Interviewer: What is the target?

Designer: A bacterial PIN domain-containing protein, or possibly one domain of it.

Interviewer: And the site?

Designer: A largely helical surface, where the target's hydrophobic L52, F72 and M73 lie among charged residues such as R40, K49, E56, K77, E79 and E82. Structures and binding effects here are all model predictions, with no assay behind them.

Interviewer: The target sequence is: MGQKRQTINRLPTVFIDSSVFFTAVNSPTGGSSKVFSLSREKFYLITSKVVLAETERNIRKKLLSFHLDRFFMLVNKLEVLEQLPNEKLIKKAEQAIVKKDAVILSEAKQAQADYLLTLDIKHFKTKKAKKFVMPTQIVTPKELLQ

The starting antibody Fv, numbered sequentially along each chain, is: VH: EVQLVESGGGLVQPGGSLRLSCAASEFTFSSKAMSWVRQAPGKGLEWVSVINQLGYPFYADSVKGRFTISRDNSKNTLYLQMNSLRAEDTGVYYCARLRFGLLGYWGQGTLVTVSS VL: DIQMTQSPSSLSASVGDRVTITCQASQDISNDLNWYQQKPGKAPKLLIFDVSNLQTGVPSRFSASGSGTDFTFTISSLQPEDIATYYCHQNLNFLTTFGQGTRLEIK

Structure prediction before any mutation:
């Protein structure tokens, strides 16, 4: 108890957005899927229920039933956040990004993730969004994997 | 500390039904996947079913079509509806919480006996 | 389905002995292999996850190693409280499976 005499080595925390999640389901050999395969090895993967719901909805609309099975498999590779919605933070995020993405941006900041992983570079890799979420870094799977 | 308490076990005839409940406390129930694992008398552990945080279920082949897993996040309760019970379904049924696919927390189990 | 085969199915050893249990998967499960302890009349307890990581509170006499299809669980110096059945468990996919168990007794 109170044993904080050593530097705690921990894996980088990576918040997975719905674009990366959907792509990992749809493309098992791509970079998004590679990030999931490194869960607890190189990365501590996290996401929210909002991301899960959006991803499931998109899979049901655009993909096949076996992709839902893969979706469930990938959910086992991450921690689903227990945080409550922060309405003030969401409202502030709406000043930095389009409304549809503001919840995700605010959740990544609220979680204090080291990275927000996305393929939606048009909306997320802007000066306003990057500044809003600092010190969290917004990266693609390619950038995260180097 | 995480607590999981199963109930609803009992003696039932083949072809009958039972509904098991698992009351969860001391964690955010809605953010965790939950599982049922059973153990026949004197035998090993057998996974039965899992339900994710969004209510999407999976089943072992041995119970598919007969058992239904569900959750009520407002009551912090996991359920297993067991229909068309068979003698081979006899055993202790454990409720367990998943994290990263690991069964880190288990209840004490409830006994289901299927006998003529 | 992925079959998990444990050896031996039972064993008896003296306090202080080194105990080794093996687990073989029917296919490559990478590092998705875990070990559970079940004492008589109790629920199972997670001891070791992702091959070799000790769960919080597990004594250091417990260890494990392996990868792919072949995994080993070791108690370096058996204690009386280690009487239990030990299970390996794979969680590569959502359809997880357990080994048949190894019952450990003290001579």
């Amino acid at each position: 108890m109170g044993q904080k005499r050593q530097t705690i080595n921990r894996l980088p925390t990576v918040f997975i957005d719905s674009s990366v999640f959907f792509t990992a389901v749809n493309s098992p050999t791509g970079g998004s899927s590679k990030v999931f395969s490194l869960s607890r090895e190189k990365f501590y993967l996290i996401t929210s229920k909002v991301v899960l719901a959006e991803t499931e909805r998109n899979i049901r609309k655009k993909l096949l039933s076996f992709h839902l099975d893969r979706f469930f498999m990938l959910v086992n590779k991450l921690e689903v956040l227990e945080q409550l919605p922060n309405e003030k933070l969401i409202k502030k995020a709406e000043q930095a990004i389009v409304k549809k993405d503001a919840v995700i941006l605010s959740e990544a900041k609220q979680a204090q993730a080291d990275y927000l992983l996305t393929l939606d570079i048009k909306h997320f890799k802007t000066k306003k969004a990057k500044k809003f979420v600092m010190p969290t870094q917004i990266v693609t799977p390619k950038e995260l994997l180097q | 500390e995480v607590q999981l308490v199963e109930s609803g076990g009992g003696l039932v005839q083949p072809g009958g039904s039972l509904r098991l409940s698992c009351a969860a406390s001391e964690f955010t129930f809605s953010s965790k996947a939950m599982s049922w694992v059973r153990q026949a008398p004197g035998k090993g552990l057998e996974w039965v079913s899992v339900i994710n945080q969004l209510g999407y279920p999976f089943y072992a082949d041995s119970v598919k079509g007969r058992f239904t897993i569900s959750r009520d996040n407002s009551k912090n309760t996991l359920y297993l509806q067991m229909n068309s019970l068979r003698a081979e379904d006899t055993g202790v049924y454990y409720c367990a919480r998943l994290r990263f696919g690991l069964l880190g927390y288990w209840g004490q189990g409830t006994l289901v006996t299927v006998s003529s | 389905d992925i079959q998990m085969t444990q050896s031996p199915s039972s064993l008896s050893a003296s306090v202080g002995d080194r105990v080794t249990i093996t687990c073989q998967a029917s296919q490559d499960i990478s590092n998705d292999l875990n070990w559970y302890q079940q004492k008589p009349g109790k629920a199972p307890k997670l001891l070791i996850f992702d091959v070799s990581n000790l769960q919080t509170g597990v004594p250091s006499r417990f260890s494990a190693s392996g990868s792919g299809t072949d995994f080993t669980f070791t108690i370096s110096s058996l204690q009386p409280e280690d009487i239990a059945t030990y299970y390996c468990h794979q969680n590569l996919n959502f359809l997880t499976t357990f080994g048949q168990g190894t019952r450990l007794e003290i001579k």

What does heavy-chain S30K do?

Designer: It is predicted to bind far worse. This CDR-H1 serine only grazes the target's K49, and with lysine the model finds no reliable placement for the antibody. Repulsion between the lysines is a plausible cause. The start remains our working design.

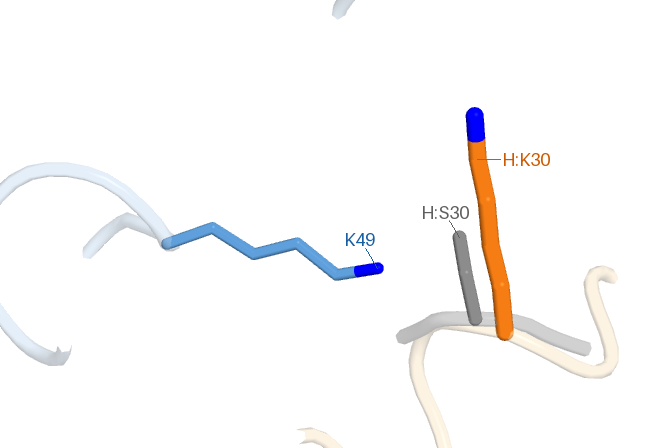
Heavy-chain S30K beside the target's K49, with the old side chain gray, the new one orange and target residues blue. The close-ups each come from a single predicted structure, whose polar contacts are dashed; the text counts only contacts that most of the models share.

Interviewer: And next door, heavy-chain S31H?

Designer: Predicted binding is about unchanged. Serine rests against the target's E82, and histidine also reaches K49. The extra contact brings no clear benefit, so serine stays.

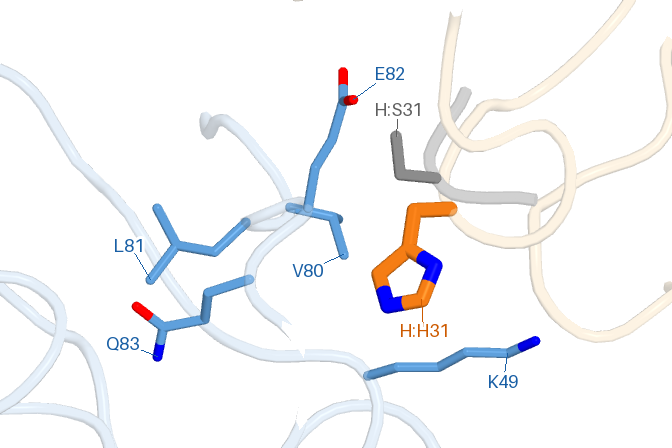
Heavy-chain S31H with target residues K49, V80, L81 and E82.

Interviewer: What about heavy-chain R99V, in CDR-H3?

Designer: The modelled interface deteriorates. Arginine hydrogen-bonds to the target's Y44 and forms a salt bridge with E79. Valine, probably too short to reach, makes no lasting contact in their place and is dropped.

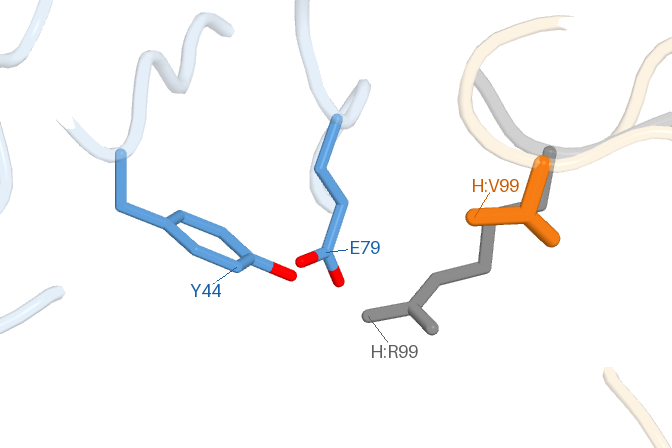
Heavy-chain R99V with the target's Y44 and E79.

Interviewer: How does light-chain D50Y fare?

Designer: It is predicted to impair binding severely. The CDR-L2 aspartate pairs with the target's R40, while the tyrosine mutant has no dependable pose. Lost charge, added bulk or both could be responsible. Aspartate stays.

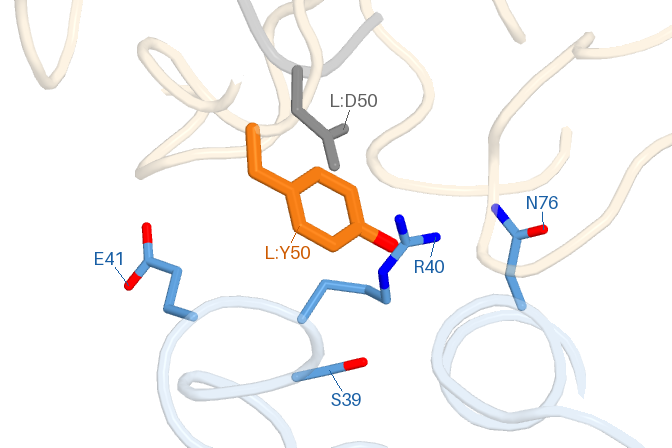
Light-chain D50Y with the target's S39, R40, E41 and N76.

Interviewer: And heavy-chain S31Y?

Designer: It is about level by the score. Tyrosine keeps serine's contact with the target's E82 and adds K49 and L81. As with histidine, the position seems to tolerate a ring without profiting, so the working design stands.

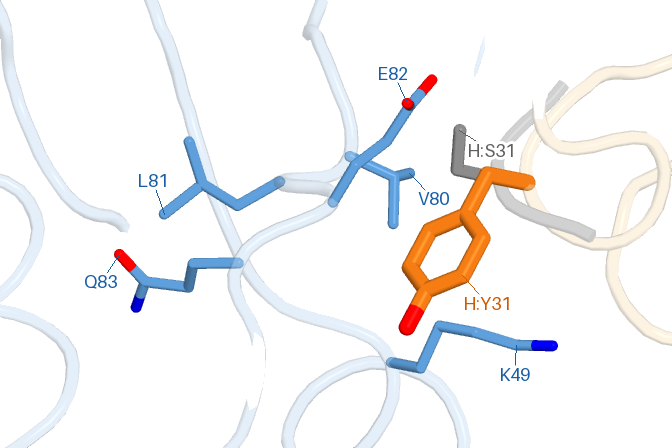
Heavy-chain S31Y with the target's K49, L81 and E82.

Interviewer: What happens with heavy-chain R99L + light-chain F94Q?

Designer: This mutant is predicted to bind better and becomes the working design. Leucine gives up arginine's polar bonds but, unlike valine, lies against the target's E79. In CDR-L3, phenylalanine leans on the target's D69 and M73, whereas glutamine packs against F72 and hydrogen-bonds to its backbone and to N76. Heavy-chain Y56 also gains hydrogen bonds to the target's E56 and R60. This comparison cannot divide the credit between the mutations.

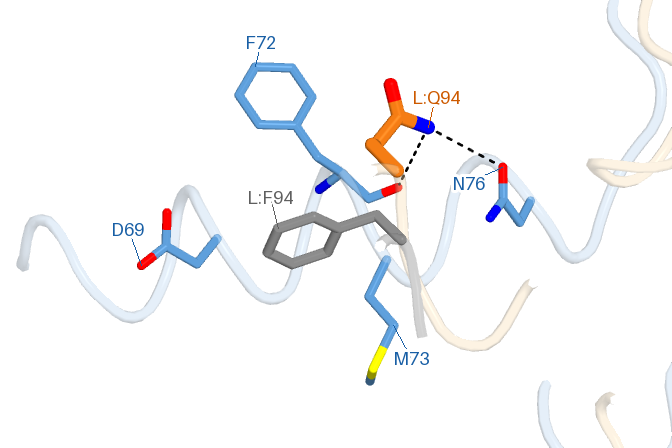
Light-chain F94Q with the target's D69, F72, M73 and N76.

Interviewer: From there, heavy-chain Y56R?

Designer: The modelled interface improves, and the mutation is carried forward. This CDR-H2 position trades tyrosine's hydrogen bonds for a salt bridge with the target's E56, still touching F72. That pairing may outweigh the repulsion from the target's nearby R60. New packing of heavy-chain L54 on the target's A53 could also help.

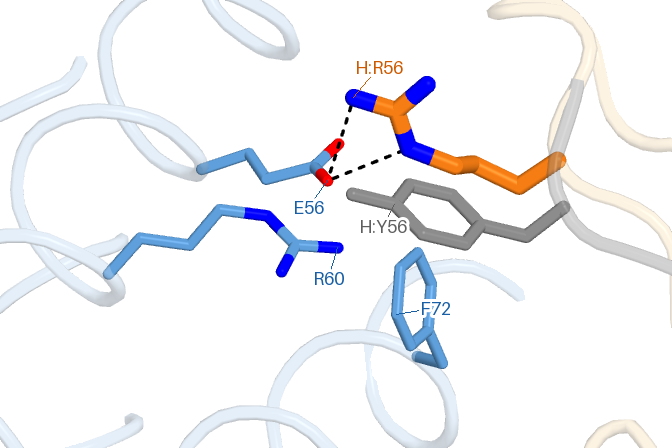
Heavy-chain Y56R with the target's E56, R60 and F72.

Interviewer: What if arginine returns, with heavy-chain L99R?

Designer: It is far inferior by the score. Leucine's contact with the target's E79 goes, and the antibody docks differently, with arginine merely brushing V75, N76 and E82. The original salt bridge does not return, so what suits this position apparently depends on the rest of the design. Leucine stays.

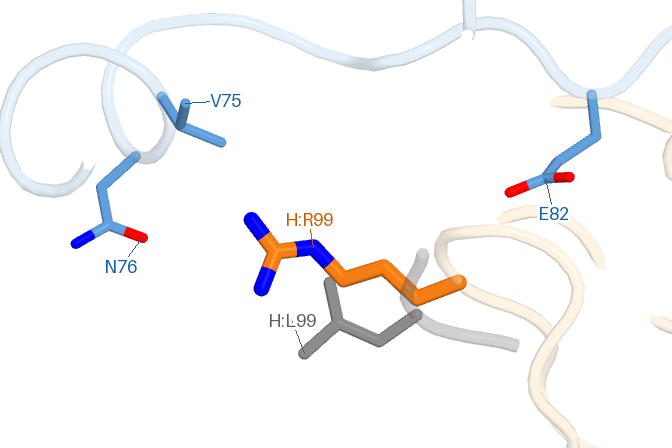
Heavy-chain L99R with the target's V75, N76 and E82, the old binder overlaid on the new pose.

Interviewer: How about heavy-chain S30R + S31D?

Designer: The pair is predicted to bind much worse and is discarded. In the working design, heavy-chain S30 makes a backbone hydrogen bond to the target's K49, and heavy-chain S31 touches E82. The mutant yields no trustworthy pose. Each mutation would put like charges together, though neither can be singled out.

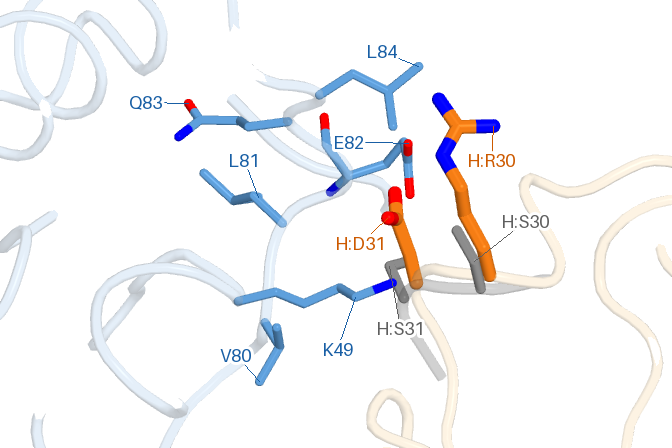
Heavy-chain S30R + S31D overlaid on the earlier design's pose, with the target's K49, L81 and E82.

Interviewer: And heavy-chain R56Y + F100L?

Designer: The modelled interface deteriorates sharply, so neither is kept. Tyrosine replaces the salt bridge to the target's E56 with a hydrogen bond. In CDR-H3, phenylalanine sits against the target's R40, Y44, K77 and L78; leucine loses K77 but adds I8 and E79. The contacts do not explain so large a drop. Undoing Y56R probably costs something, and the aromatic ring may matter too.

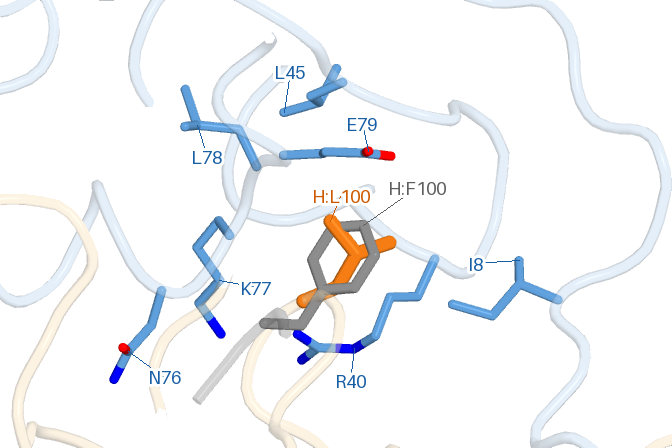
Heavy-chain F100L with the target's I8, R40, K77, L78 and E79.

Interviewer: What does light-chain Q94F do alone?

Designer: It is predicted to impair binding. Glutamine's hydrogen bonds to the target's F72 backbone and N76 vanish, and phenylalanine rests only on D69. This isolates a benefit from glutamine, presumably because an amide can satisfy polar groups that a phenyl ring cannot. Glutamine stays.

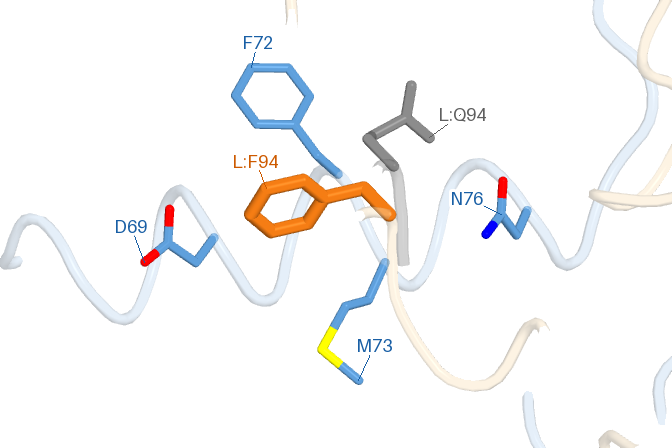
Light-chain Q94F with the target's D69, F72, M73 and N76.

Interviewer: And heavy-chain N52F, in CDR-H2?

Designer: It is superior by the score and joins the working design. Asparagine hardly reaches the target's F72, while phenylalanine packs against F72, V75 and N76, likely covering hydrophobic surface better. The pose shifts, and heavy-chain R56 loses its salt bridge with the target's E56, so that bridge seems dispensable here.

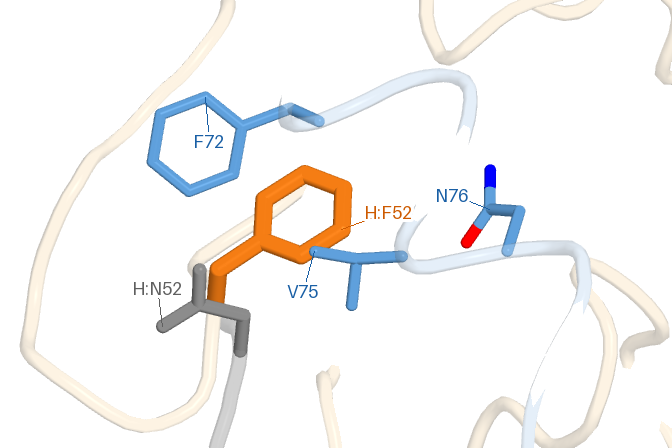
Heavy-chain N52F with the target's F72, V75 and N76.

Interviewer: What about light-chain D32Y + D50Y?

Designer: Together they are predicted to impair binding greatly. The aspartates' salt bridges to the target's K77 and R40, respectively, disappear. The antibody takes another pose, with the tyrosines around the target's Q83, L84 and N86. D50Y alone was already damaging, so the effect of D32Y is unclear. Both aspartates stay.

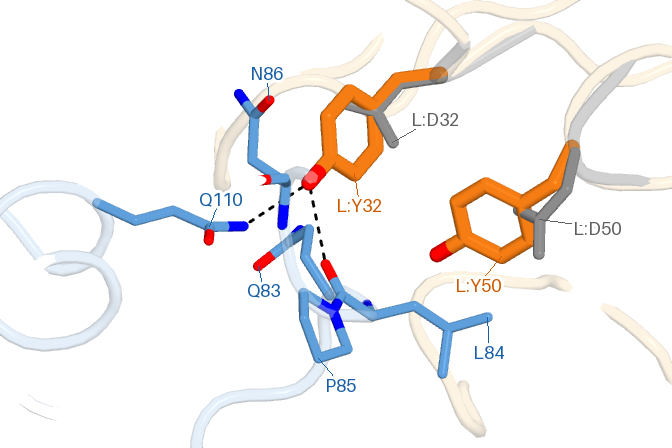
Light-chain D32Y + D50Y with the target's Q83, L84, N86 and Q110, the old binder overlaid on the new pose.

Interviewer: And heavy-chain S30D + light-chain L54E?

Designer: The modelled interface holds about steady, and the pair is not adopted. Aspartate turns serine's hydrogen bond with the target's K49 into a salt bridge. Light-chain position 54 only skims the target's N-terminus with either residue. Heavy-chain F52 loses contact with the target's N76, which might offset any gain.

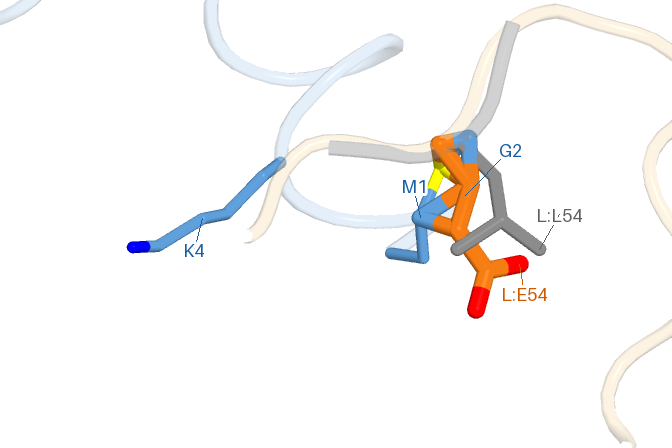
Light-chain L54E with the target's M1, G2 and K4.

Interviewer: Which design is best overall?

Designer: The one carrying heavy-chain N52F + Y56R + R99L and light-chain F94Q. It is predicted to bind far better than the start, with a confidently modelled interface.

Its sequence is: VH: EVQLVESGGGLVQPGGSLRLSCAASEFTFSSKAMSWVRQAPGKGLEWVSVIFQLGRPFYADSVKGRFTISRDNSKNTLYLQMNSLRAEDTGVYYCARLLFGLLGYWGQGTLVTVSS VL: DIQMTQSPSSLSASVGDRVTITCQASQDISNDLNWYQQKPGKAPKLLIFDVSNLQTGVPSRFSASGSGTDFTFTISSLQPEDIATYYCHQNLNQLTTFGQGTRLEIK

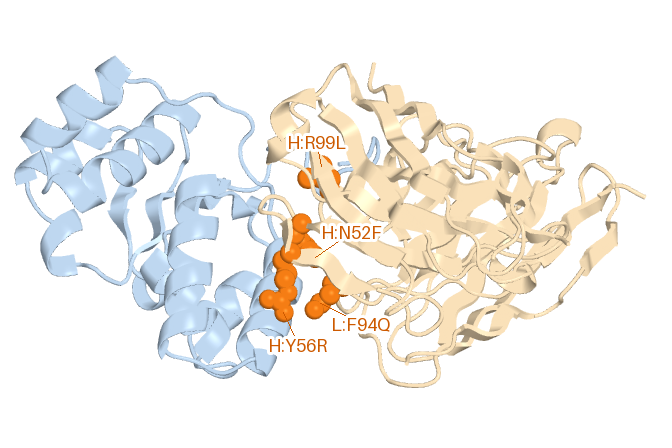
The final complex, with the target pale blue, the binder pale orange and side chains that differ from the start as orange spheres.

Interviewer: So what does this target want from a binder?

Designer: The predictions favor hydrophobic cover around the target's F72, led by phenylalanine at heavy-chain 52. Arginine is preferred to tyrosine at heavy-chain 56, although its salt bridge does not persist. They favor leucine at heavy-chain 99 against the target's E79, and retaining heavy-chain F100 against R40, Y44, K77 and L78.

Light-chain 94 does better with glutamine, which in the final model hydrogen-bonds to the target's D69 backbone. Light-chain D32 and D50 supply negative partners for the target's K77 and R40.

The predictions argue against positive charge at heavy-chain 30 beside the target's K49, valine at heavy-chain 99 and tyrosine at light-chain 50. Larger rings at heavy-chain 31 add contact without a predicted gain.